# Reading a nanobody interface, one variant at a time

The starting design is a nanobody (VHH) that sits against an ABM domain-containing protein, with CDR2 covering a helix and the neighbouring loop, and CDR3 running along a strand.

Target sequence: MSKVSMVGKITCKDGQGDAMEAVFADMVAACKDESGLEIYSYHRGDNNTYWFFALMTNQEAMKGHGQNDAMKQAMAAFGSVMAAPPEMHVTTPVVANGFDC

Starting nanobody: EVQLVESGGGVVQPGGSLRLSCAASGFTFRDYVMYWYRQAAGIERELIAAIQSDGLAWYVDSVKGRFTISRDNSENTMYLQMNSLRAEDTGLYYCARPLSPKTTTSRDDLLIWGQGTLVTVSS

A model of the two together, with the target as the first chain:
Amino acid sequence: MSKVSMVGKITCKDGQGDAMEAVFADMVAACKDESGLEIYSYHRGDNNTYWFFALMTNQEAMKGHGQNDAMKQAMAAFGSVMAAPPEMHVTTPVVANGFDC
Amino acid sequence: EVQLVESGGGVVQPGGSLRLSCAASGFTFRDYVMYWYRQAAGIERELIAAIQSDGLAWYVDSVKGRFTISRDNSENTMYLQMNSLRAEDTGLYYCARPLSPKTTTSRDDLLIWGQGTLVTVSS
């Protein structure tokens, strides 16, 4: 059975990069005890754009991530720093070094 | 057949309120991010609010604090409560969803649209 992944893009308002990265830190901390969340990372790109990757053991772990109340609470701060709603895609890993698909 | 039907538009005075509805059918509504767009005459459609399947909301700055997006998954309906309306809020209001529940893109060419409901704010 393949694992489940998510890839996404988050666009930050001009001048709000430090605040955005603080939100990411709170989100990652809120998820440290999530069973089946194997990788969760945020990446600074160009032009106020951030990218993220999440890797979950299975579909059940993905459902649990969507229901994490601490994560939802951390995400409440996004509204003041996002220039647009997040773009997210549910994906299936097909080949990788560094983790098992 | 996928359908999105907006309602609740009308004529109001500045400072007034309206509540728009978007009735959805033909798909599993609760799985999708939903969007409100508006279009003033001679201007491109503007994304003004979004609500994720879990209820997380986003607003463009020009409506933040005045508009509230919400959803009722049991009724397959999204709402936009518009308070403190201004002349600049006049326009055609559309609801939209992405092509797939696996994607939360707001790109215009990747959305399915309703027909729109007209909001006119005038003295």

All structures and binding effects here are computed, and none has been tested by experiment. Numbering is sequential along each chain and follows no antibody scheme.

In CDR2, binder L56 rests on the target's helical M75, and W58 lies across target M82, A83, A84 and P85. Binder L47 and A50 also meet P85. In CDR3, K102 and T104 pair their backbones with target V90 and M88, T103 hydrogen-bonds to target H89, and T105 leans on target E87. Binder D61 forms a salt bridge with target K13.

Each variant is made from, and compared with, the reference: the best design so far. Substitutions are always in the binder.

## 1. K102F + T105R

Q: Is K102F + T105R expected to be affinity-enhancing or affinity-reducing?

A: It is expected to be strongly reducing. In the reference, binder K102 lies against target V90 and T105 against target E87. The variant has no reliable placement on the target. Bulky phenylalanine or arginine may crowd the paired strands, but their effects cannot be separated.

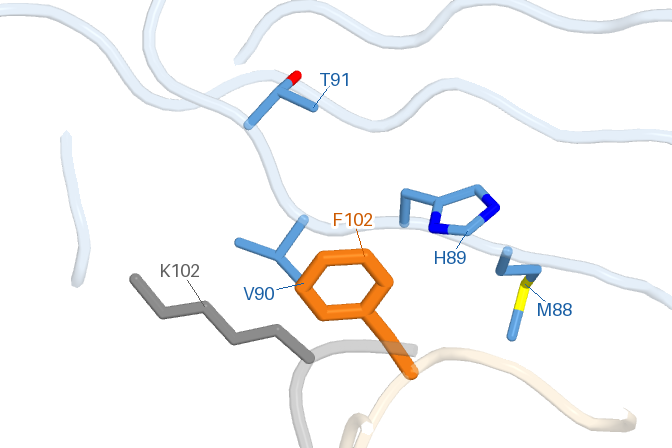
K102F laid onto the earlier design's pose near target M88, H89, V90 and T91, with the old side chain gray, the new one orange and target residues blue. Only one of the repeated predictions is pictured each time, with dashes for its possible hydrogen bonds; the text counts only contacts that most of the models share.

## 2. Q52V + K102Q

Q: Would you expect Q52V + K102Q to destabilise the binder–target complex?

A: Yes, the complex is likely destabilised. Binder Q52 only grazes target P86 and M88, while K102 pairs with target V90. Glutamine could in principle keep that backbone bond, but the variant's pose is uncertain, so contacts do not explain the loss.

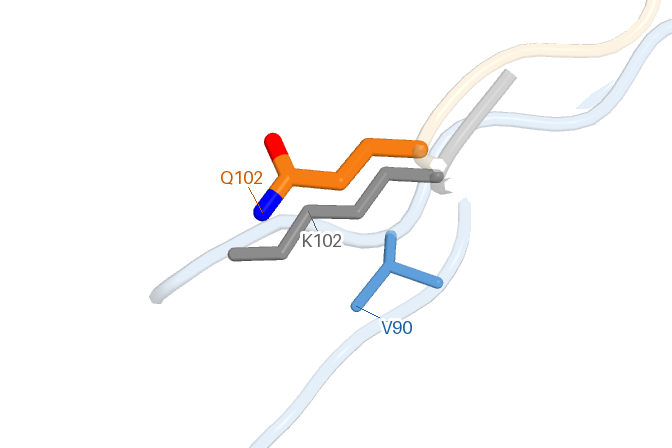
K102Q beside target V90.

## 3. L56F

Q: I'm deciding whether to order the L56F variant. Is it predicted to bind better or worse than the reference?

A: Better; predicted binding improves. Leucine reaches only target M75, whereas phenylalanine also meets F78 and M82. The larger, flat ring probably fills this hydrophobic patch more completely, with methionine and phenylalanine as well-matched neighbours. L56F is carried forward into the new reference.

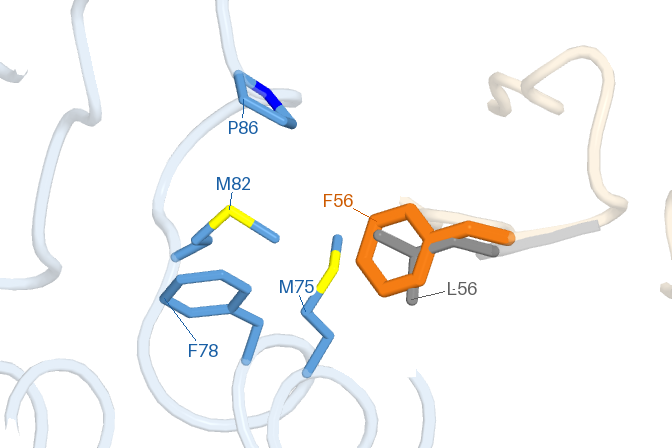
L56F among target M75, F78, M82 and P86.

## 4. K102T + T105R

Q: Should K102T + T105R enhance or reduce predicted affinity?

A: It is expected to reduce it greatly. The original residues contact target V90 and E87, and their replacements leave no trustworthy pose. Arginine might seem a natural partner for glutamate, yet both variants carrying T105R fare badly. That makes it a suspect, although position 102 changes each time too.

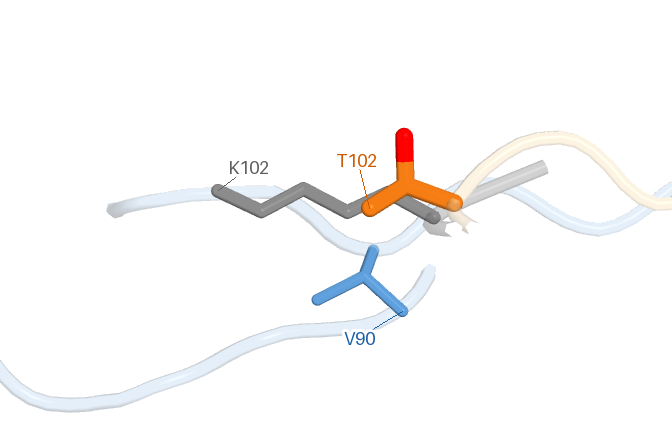
K102T next to target V90.

## 5. F56L + K102T

Q: Would you expect F56L + K102T to destabilise the complex?

A: Yes, it is likely less stable. Binder T102 keeps the backbone bond and packing with target V90, and T105 gains a hydrogen bond to target E87. Leucine at 56, however, loses target F78 and M82 and only brushes M75. The lost ring is the likelier cause.

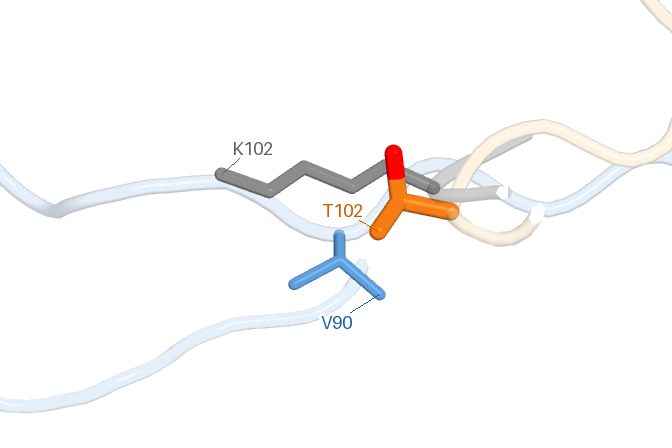
K102T with target V90.

## 6. F56Y + W58P

Q: If I order F56Y + W58P, should I expect better or worse binding than the reference?

A: Much worse; predicted binding drops sharply. Binder F56 and W58 cover the target's helix and loop, and the variant cannot be placed with confidence. Proline removes the broad indole and constrains the backbone, while tyrosine brings a hydroxyl to a nonpolar patch. Either could contribute.

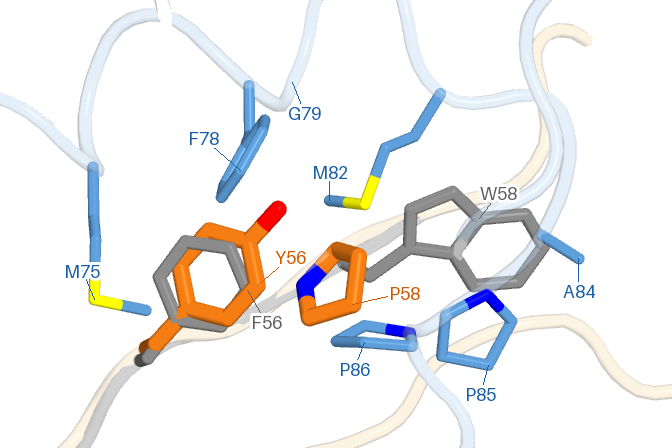
W58P and F56Y laid onto the earlier design's pose, with target M75, F78, M82 and P85 among the residues drawn.

## 7. F56I + T104Y

Q: Is F56I + T104Y expected to be affinity-enhancing or affinity-reducing?

A: It is expected to be reducing. Isoleucine keeps no steady hold on the patch that F56 covers. Binder Y104 retains backbone pairing and packing with target M88, but loses threonine's additional hydrogen bonds to the P86 and M88 backbone. Binder T103 also loses its bond to target H89. Both substitutions plausibly carry a cost.

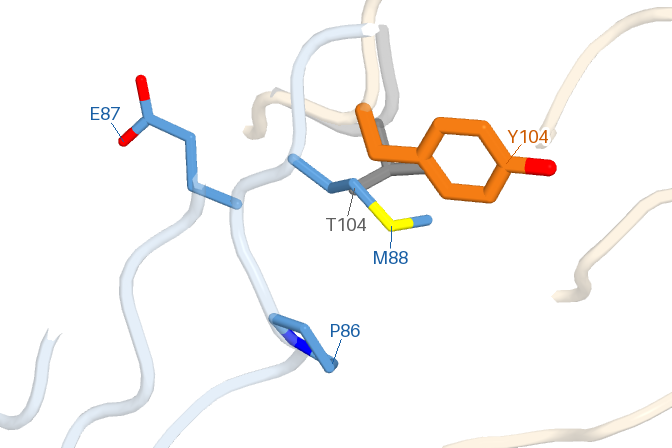
T104Y alongside target P86, E87 and M88.

## 8. F56I

Q: Would you expect F56I alone to destabilise the complex?

A: Yes, the complex is likely destabilised. Isoleucine touches target M75 but gives up F78 and M82. Being hydrophobic is apparently not enough here: like leucine, isoleucine seems to lack the reach and broad face of the ring.

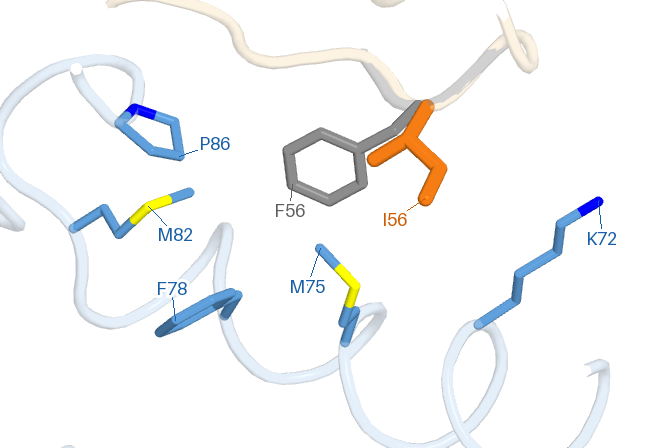
F56I near target K72, M75, F78, M82 and P86.

## 9. W58A

Q: I'm considering W58A. Is it predicted to bind better or worse than the reference?

A: Far worse; modelled binding falls steeply. Tryptophan spans the target loop from M82 to P85, and with alanine no dependable pose emerges. A methyl group can replace little of that surface, which suggests that the indole anchors the interface.

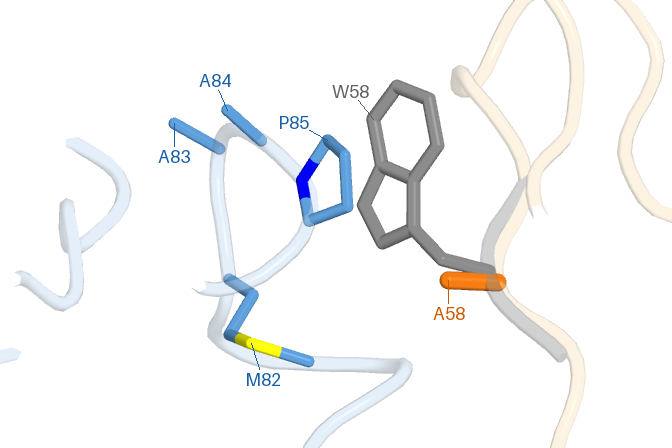
W58A laid onto the earlier design's pose, beside target M82, A83, A84 and P85.

## 10. A50M + T105N

Q: Is A50M + T105N expected to raise or lower affinity?

A: It is expected to do neither. Position 50 trades target P85 for P86, while position 105 leaves target E87 and only skims H89. Binder F56 gains target P86, and W58 loses target A83. These shifts may offset one another, and the reference stays as it is.

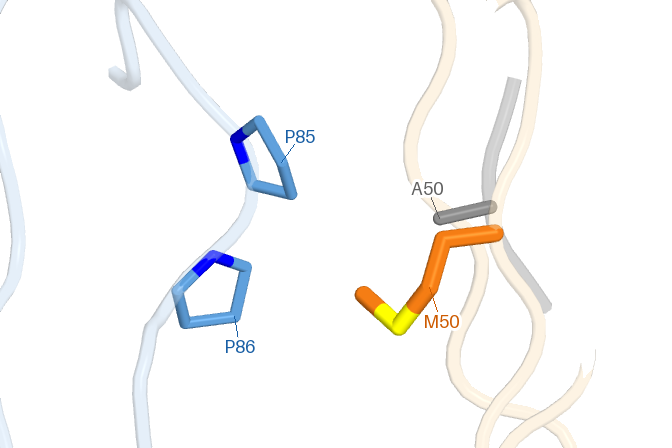
A50M beside target P85 and P86.

## 11. W58I

Q: Would you expect W58I to destabilise the complex?

A: Yes, it is likely to be severely destabilised. Tryptophan's coverage of target M82 through P85 gives way to an uncertain pose. Isoleucine offers more nonpolar surface than alanine, but its compact, branched shape probably cannot lie across the loop as an indole does.

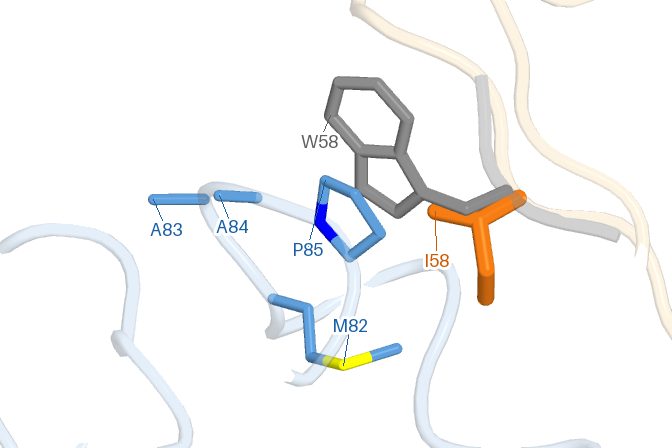
W58I laid onto the earlier design's pose, near target M82, A83, A84 and P85.

## 12. W58Y + T105N

Q: Before I order W58Y + T105N, is it predicted to bind better or worse than the reference?

A: Much worse; expected binding drops heavily. The reference contacts the target loop through W58 and target E87 through T105, but the variant has no clear placement. Since T105N is tolerated alongside A50M, suspicion falls on W58Y. Even another aromatic ring may be too small or too polar here.

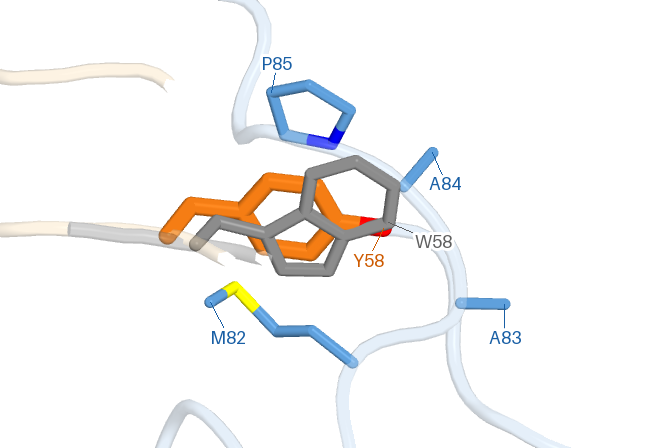
W58Y with target M82, A83, A84 and P85.

## 13. Q52L + T103S

Q: Is Q52L + T103S expected to be affinity-enhancing or affinity-reducing?

A: It is expected to be enhancing. Leucine settles against target M88, which glutamine only grazes. Serine keeps the hydrogen bond to target H89 but drops the one that T103 makes to the M88 backbone in the reference. Binder F56 gains target P86, and T105 loses target E87. Added hydrophobic packing is a plausible cause, though neither substitution is isolated. Both are carried forward.

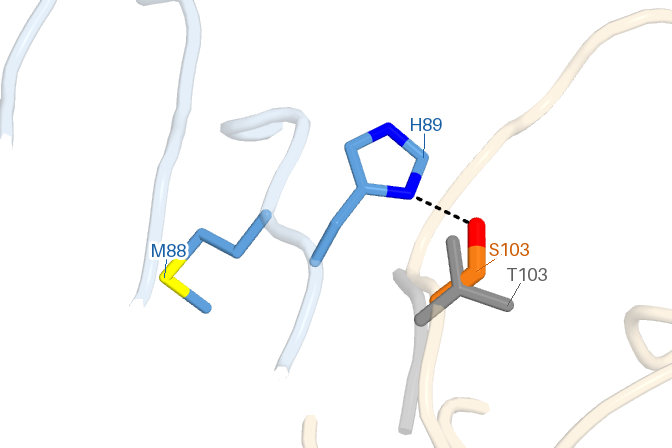
T103S beside target M88 and H89.

## 14. W58Q

Q: Would you expect W58Q to destabilise the complex?

A: Yes, and likely by a large margin. In this reference, tryptophan hydrogen-bonds to the backbone of target M82 and covers A83, A84 and P85. Glutamine yields no convincing pose. It can donate a hydrogen bond too, so the missing ingredient is probably the rigid, nonpolar face.

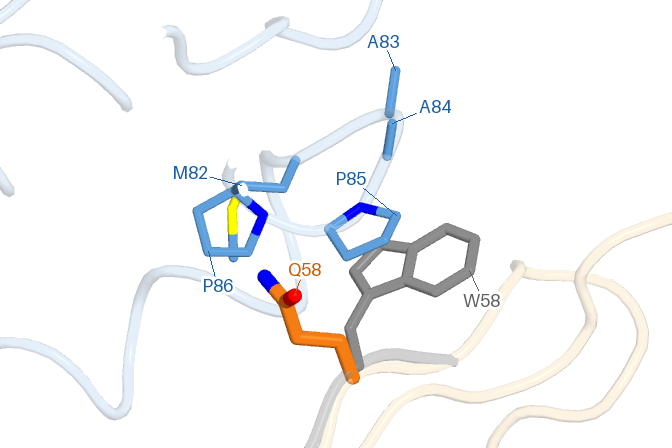
W58Q laid onto the earlier design's pose, along target M82 through P86.

## 15. F56I + T104P

Q: I'm weighing up F56I + T104P. Should I expect better or worse binding than the reference?

A: Far worse; predicted binding drops steeply. Binder F56 covers target M75, F78, M82 and P86, while T104 bonds to the backbone of target P86 and M88. The variant's placement is unreliable. F56I is already unfavourable alone, and proline, with neither a backbone NH nor a hydroxyl, probably disrupts the strand pairing as well.

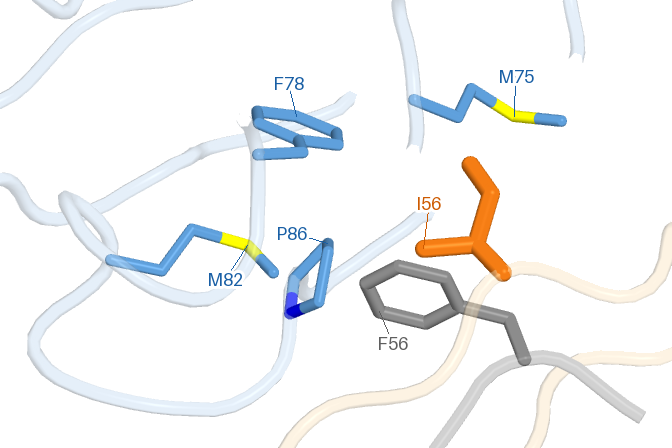
F56I among target M75, F78, M82 and P86.

## 16. Y35F + K102S

Q: Is Y35F + K102S expected to enhance or reduce affinity?

A: It is expected to enhance it. Position 35, in CDR1, loses a hydroxyl and still only brushes target P85. Serine at 102 keeps lysine's backbone bond and packing with target V90. These unchanged contacts do not explain the gain. Both substitutions join the reference.

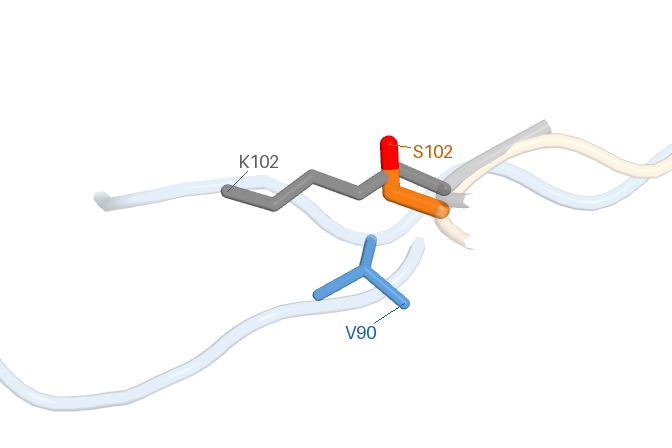
K102S next to target V90.

## 17. D54N + S102K

Q: Would you expect D54N + S102K to destabilise the complex?

A: No, the complex is likely stabilised. Binder D54, in CDR2, has no lasting target contact, whereas asparagine lightly touches target G66, K72 and M75. The restored lysine holds target V90 as serine does. Removing the charge at 54 may ease its approach to the helix, but the credit cannot be divided. This variant becomes the reference.

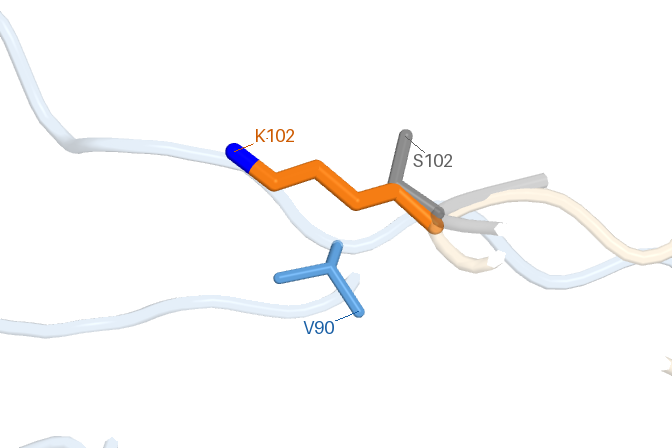
S102K beside target V90.

## The best design and what the target wants

Variant 17 ranks best overall and is predicted to bind far better than the start, with a confidently modelled interface. It carries Y35F + Q52L + D54N + L56F + T103S.

Final nanobody: EVQLVESGGGVVQPGGSLRLSCAASGFTFRDYVMFWYRQAAGIERELIAAILSNGFAWYVDSVKGRFTISRDNSENTMYLQMNSLRAEDTGLYYCARPLSPKSTTSRDDLLIWGQGTLVTVSS

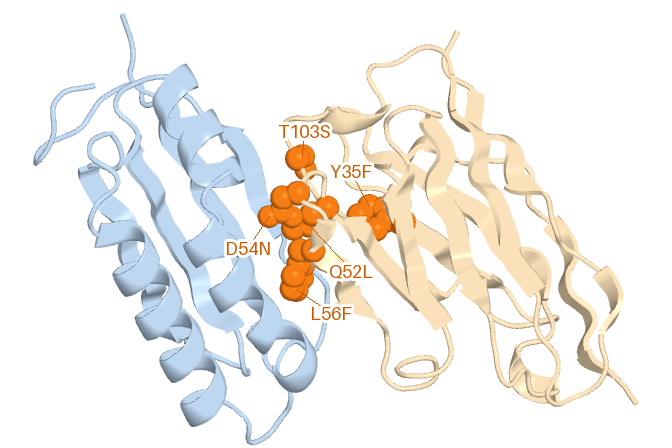
The whole final complex, with the target pale blue, the binder pale orange and side chains that differ from the start as orange spheres.

The predictions favour broad aromatic side chains in CDR2. Binder position 58 needs tryptophan over the target loop from M82 to P85, as every variant replacing it ranks far worse. Position 56 does best with phenylalanine against target M75, F78, M82 and P86, where leucine and isoleucine fall short.

In CDR3, they favour backbone pairing with target M88 and V90, supported by small hydroxyl-bearing side chains: S103 towards target H89, and T104 towards the target backbone at P86 and M88. Position 102 keeps its pairing as lysine, serine or threonine. The best design also retains binder L47 and A50 against target P85, the D61 salt bridge to target K13, and a hydrogen bond from K64 to the backbone of target G79. Binder F35, L52, N54 and S103 are worth keeping, though each is supported only as part of a pair.

The predictions argue most clearly against shrinking positions 56 or 58. With less certainty, because these appear only in combinations, they also discourage proline or tyrosine at 104, arginine at 105, and phenylalanine or glutamine at 102.